# Fitting a minibinder to a plasminogen PAN domain

The starting design was a 91-residue helical minibinder whose second and third helices lay against strands of the plasminogen PAN domain from Notamacropus eugenii. All structures here were modelled, and each effect on binding came from a calculation rather than an experiment.

Target: ESLENYIKTEGASLSNSQKKQFVASSTEECEALCEKETEFVCRSFEHYNKEQKCVIMSENSKTSSVERKRDVVLFEKRI

Starting design: SSRYEKFLAIVLFLLAEIAKLDKKNKDLYESGARQATKAVKNGDYTSLEPIFNLLAETMSKLTDKKQKRVARRLTRVFKRLLKAVKEEFHH

On binder helix 2, D27, L28, S31 and Q35 followed the target strand from Q21 to V23. On helix 3, P50, I51 and L54 met target Q52, V23 and K53, respectively. Each step made replacements in the template, the best design up to that point, and was compared with it.

## 1. P50R

P50R left the ranking about the same, and the starting design remained the template. Arginine rested against target Q52 as proline had. Binder S47 gained a hydrogen bond to that glutamine, without a net predicted benefit.

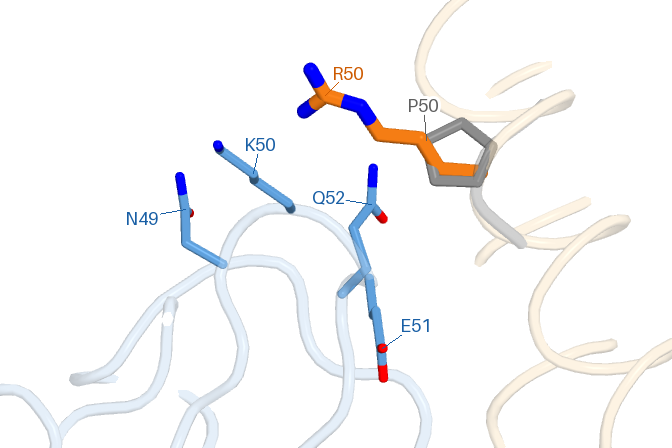
P50R near target N49, K50, E51 and Q52, with the old side chain gray, the new one orange and target residues blue. In every panel, a dashed line is a polar contact in that particular model; the description keeps to bonds found in a majority of the models.

## 2. S31E

S31E was strongly disfavored by the calculation. Serine had fitted against target F22 and V23 and hydrogen-bonded to the V23 backbone. With glutamate, the binder could not be placed reliably, suggesting that a longer, charged side chain did not fit there.

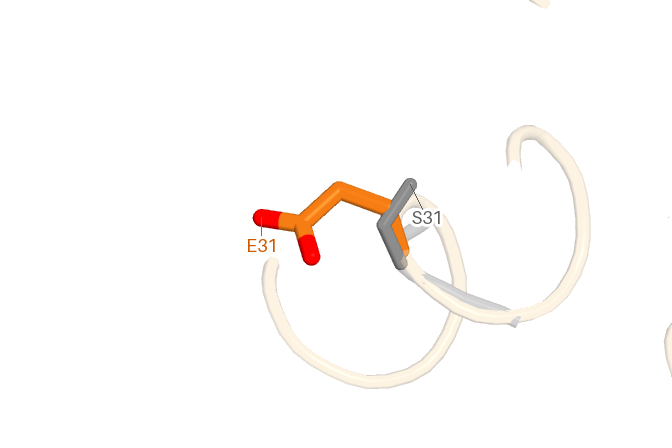
S31E, with the old binder overlaid on the new pose and no target residue near enough to draw.

## 3. D27A+S31Y+S47Q+I51Y

This combination ranked far worse and gave no dependable pose. Binder D27 and S31 had touched target F22, while S31 and I51 met V23. The tyrosines may have crowded that strand, though no replacement was isolated.

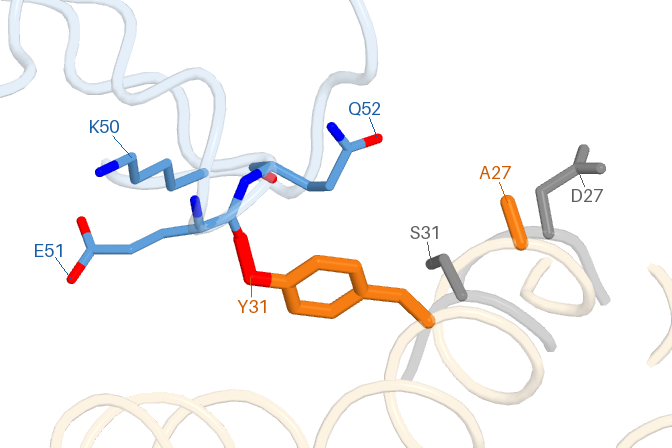
S31Y and D27A with target K50, E51 and Q52, the old binder overlaid on the new pose.

## 4. Q35N

With Q35N, the modelled interaction got slightly stronger, and this design became the template. Asparagine kept the contact with target V23 and the hydrogen bond to E29, and added one to the V23 backbone. The shorter amide probably suited that spacing, although binder N25 lost its hydrogen bond to target Q21.

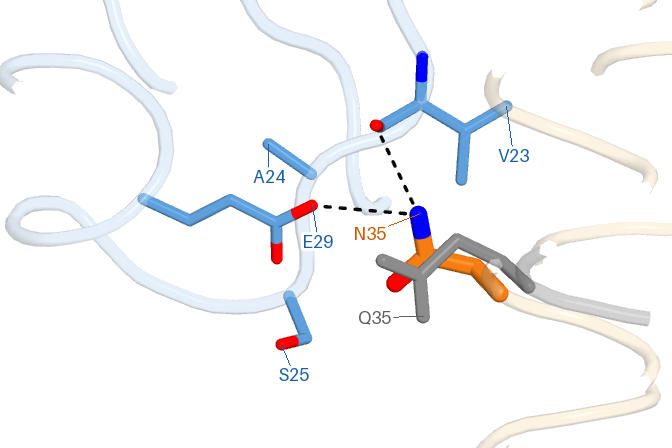
Q35N beside target V23, A24, S25 and E29.

## 5. L28S+S31V+G32Y+L54R

The predicted effect of these replacements was strongly negative, and the binder's placement became uncertain. They removed the S31 hydroxyl, shrank L28 and enlarged G32, all facing the target strand, and put a positive charge where L54 had met target K53. Any of these could have contributed.

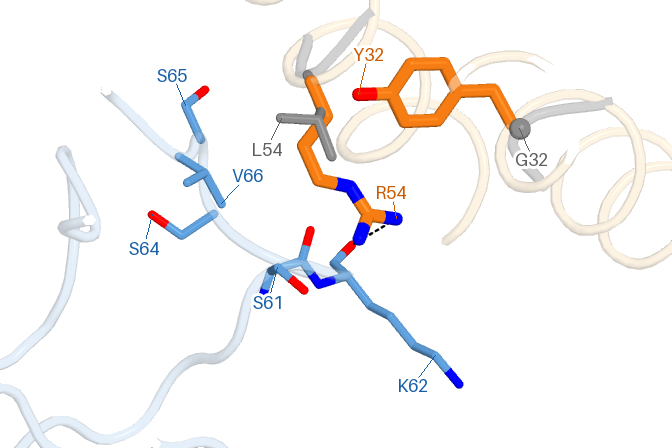
L54R and G32Y with target S61, K62, S64, S65 and V66, the old binder overlaid on the new pose.

## 6. S31F

S31F was far inferior by the score, with no trustworthy docking arrangement. Since both charged and hydrophobic replacements had now fared badly, excess size or loss of serine's hydrogen bond to target V23 seemed the likely cause.

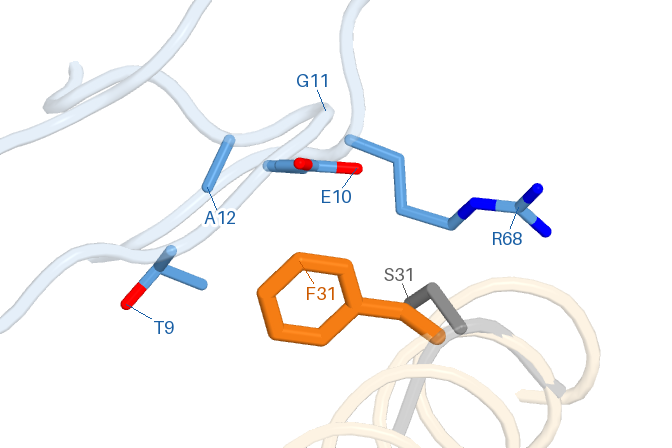
S31F with target T9, E10, G11, A12 and R68, the old binder overlaid on the new pose.

## 7. G32V

G32V ranked worse. Glycine had only grazed target V23; valine pressed against it, but binder L28 lost its own contact there. The added bulk may have shifted helix 2, at a cost that a new salt bridge from binder D27 to target K20 did not repay.

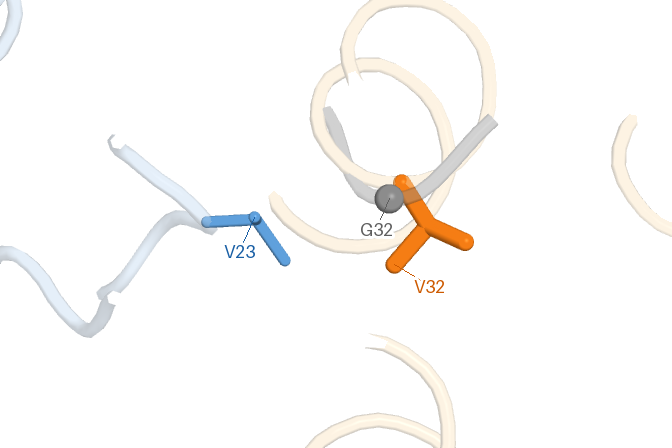
G32V next to target V23.

## 8. I51T+T75K

The predicted effect of I51T+T75K was neutral, so the template stayed. Threonine, branched like isoleucine, preserved the contact with target V23, and binder N25 regained its hydrogen bond to target Q21. Position 75, on helix 4, had no lasting target contact with either side chain.

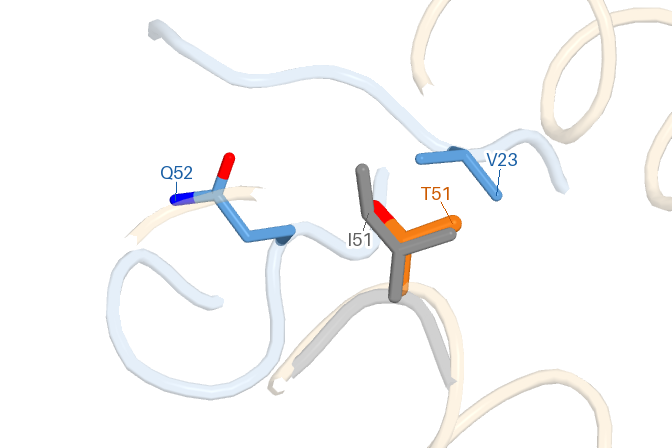
I51T beside target V23 and Q52.

## 9. K38Y+I51H

K38Y+I51H made the modelled interaction much weaker, leaving the pose unresolved. Binder K38 had only brushed target S25 and E29, whereas I51 sat against V23. A polar ring may have fitted poorly in place of isoleucine, but the tyrosine could also have been responsible.

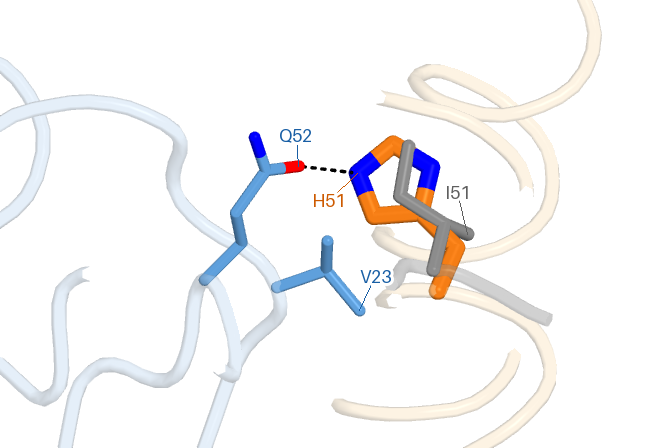
I51H with target V23 and Q52.

## 10. L28V+P50A

L28V+P50A ranked about level with the template and was not kept. Valine reached target Q21 but no longer F22 or V23, while alanine retained proline's contacts with E51 and Q52. New contacts, from binder S47 to target Q52 and binder L54 to target V23, may have compensated.

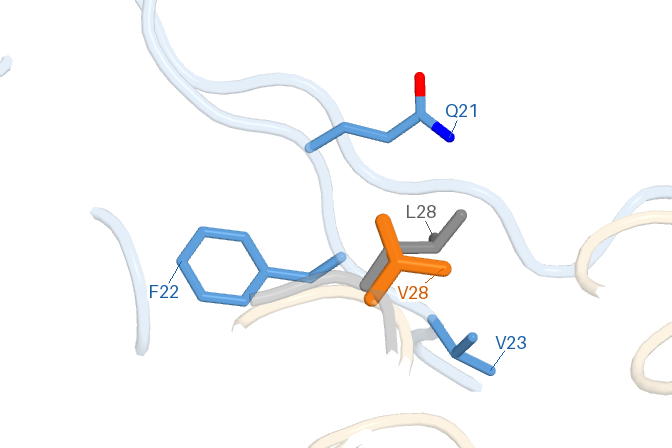
L28V alongside target Q21, F22 and V23.

## 11. K20R+S47K

K20R+S47K was slightly superior by the score and was carried forward. Binder position 20, on helix 1, made no persistent target contact, and K47 only skimmed target S25 and Q52. A salt bridge appeared between binder D27 and target K20, but the replaced residues' own contacts did not explain the gain.

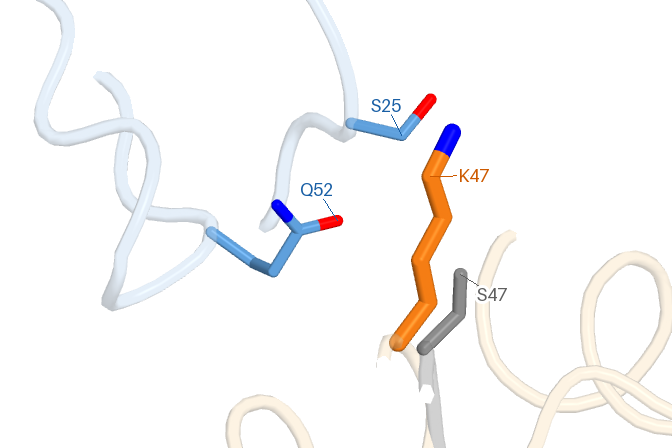
S47K near target S25 and Q52.

## 12. G32W+K38D+I51Y+L54I

The calculation heavily disfavored this set and found no convincing pose. Large rings at binder positions 32 and 51 plausibly crowded target V23. Aspartate also replaced a lysine that had hydrogen-bonded to target S25, perhaps bringing negative charge too near E29. These effects could not be separated.

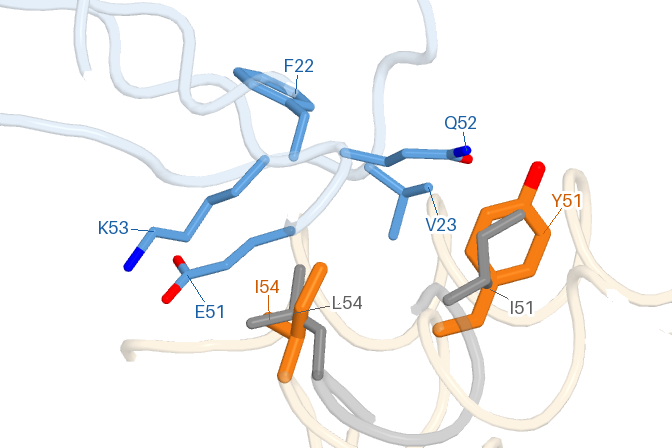
L54I and I51Y with target F22, V23, E51, Q52 and K53.

## 13. N25S+D27Y+P50N+I51F

Together these replacements ranked far worse. Binder Y27 and N50 formed hydrogen bonds to target E39 and Q52, F51 still met V23, and binder S25 remained peripheral. However, the salt bridge to target K20 disappeared, as did the bonds from binder N35 to target E29 and the V23 backbone. Those losses probably outweighed the gains.

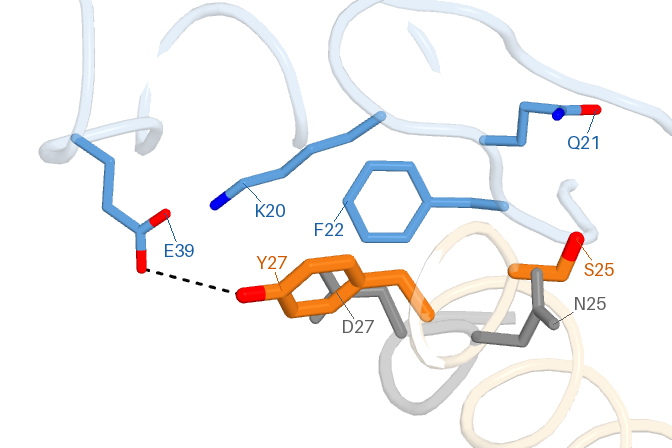
D27Y and N25S with target K20, Q21, F22 and E39.

## 14. K47L+L54Y

K47L+L54Y left the modelled interaction essentially unchanged, and the template stood. Binder L54 had touched target K53; tyrosine also reached Q21, F22, V23 and Q52, hydrogen-bonding to Q21 and the F22 backbone. Binder position 47 stayed marginal, and P50 lost contact with target Q52. The contacts did not explain why the broader footprint brought no gain.

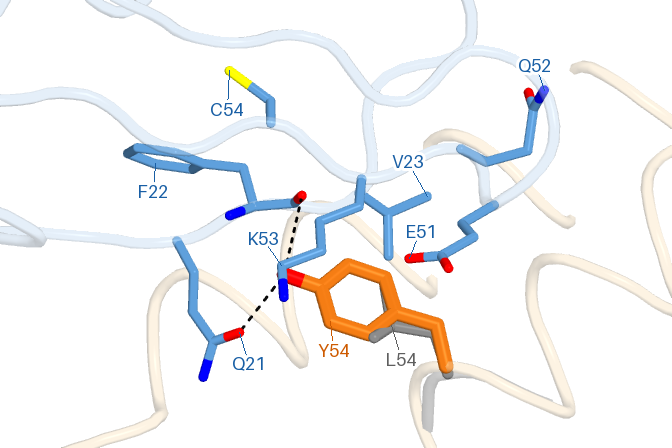
L54Y among target Q21, F22, V23, E51, Q52, K53 and C54.

## 15. Y4E+K38R+L54F+L62S

This set had a positive predicted effect and became the template. Arginine kept lysine's hydrogen bond to target S25 and added a salt bridge to E29. Phenylalanine extended leucine's contact with target K53 to Q21 and V23, spanning both strands. Binder positions 4 and 62 made no stable target contact, so R38 and F54 were the likelier contributors, though neither was tested alone.

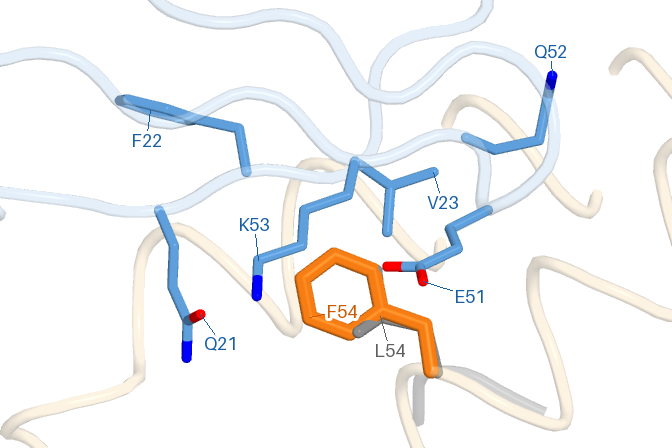
L54F among target Q21, F22, V23, E51, Q52 and K53.

## 16. L28I+R38N

L28I+R38N made little difference to the ranking and was not adopted. Isoleucine kept target Q21 but lost F22, and asparagine gave up arginine's bonds to S25 and E29. The salt bridge from binder D27 also vanished, suggesting that neither charge pair was essential.

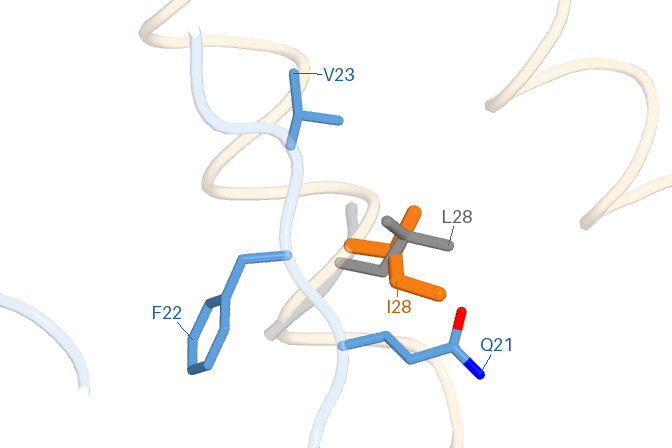
L28I alongside target Q21, F22 and V23.

## 17. K47T+F54Q

With K47T+F54Q, the modelled interaction became much weaker. Glutamine hydrogen-bonded to target Q21 and the backbone of E51 and Q52 but lost the ring's packing against Q21 and V23. Threonine scarcely reached target Q52, whereas lysine had lain against it and S25. Polar bonds apparently could not replace that packing, though either replacement may have contributed.

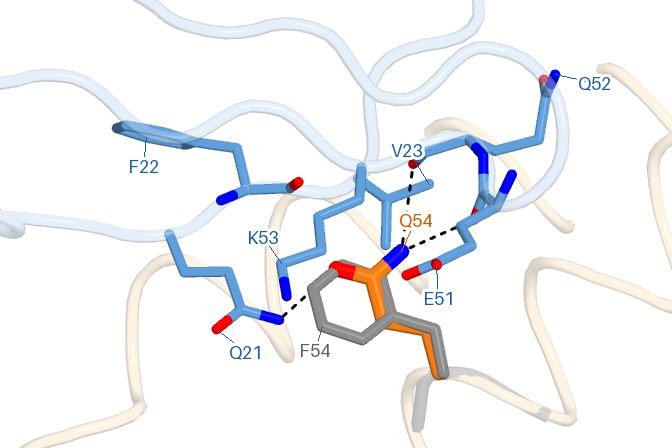
F54Q among target Q21, F22, V23, E51, Q52 and K53.

## What this target wants from a binder

The best design came from step 15. It carried Y4E+K20R+Q35N+K38R+S47K+L54F+L62S and ranked far better than the start.

Final design: SSREEKFLAIVLFLLAEIARLDKKNKDLYESGARNATRAVKNGDYTKLEPIFNFLAETMSKSTDKKQKRVARRLTRVFKRLLKAVKEEFHH

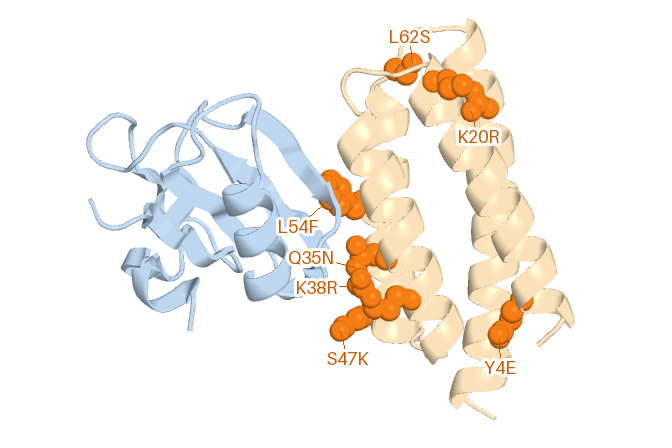
The final complex, with the target pale blue, the binder pale orange and side chains that differ from the start as orange spheres.

The predictions favored a binder that surrounded target V23, covering its side chain and hydrogen-bonding to its backbone. On binder helix 2, that meant a small serine at 31, glycine at 32 and, by a slight margin, asparagine at 35. On helix 3, it meant a compact branched residue at 51 and probably a hydrophobic one at 54, where phenylalanine linked target Q21, V23 and K53.

Around this core, binder D27 and R38 complemented the charges of target K20 and E29 but appeared dispensable, and positions 28, 47 and 50 tolerated some variation. The predictions disfavored larger side chains at 31 or 32, every combination with a ring at 51, and the pair that put glutamine at 54. Extra contacts alone did not ensure a better rank, and a close fit along the target strand seemed to matter more.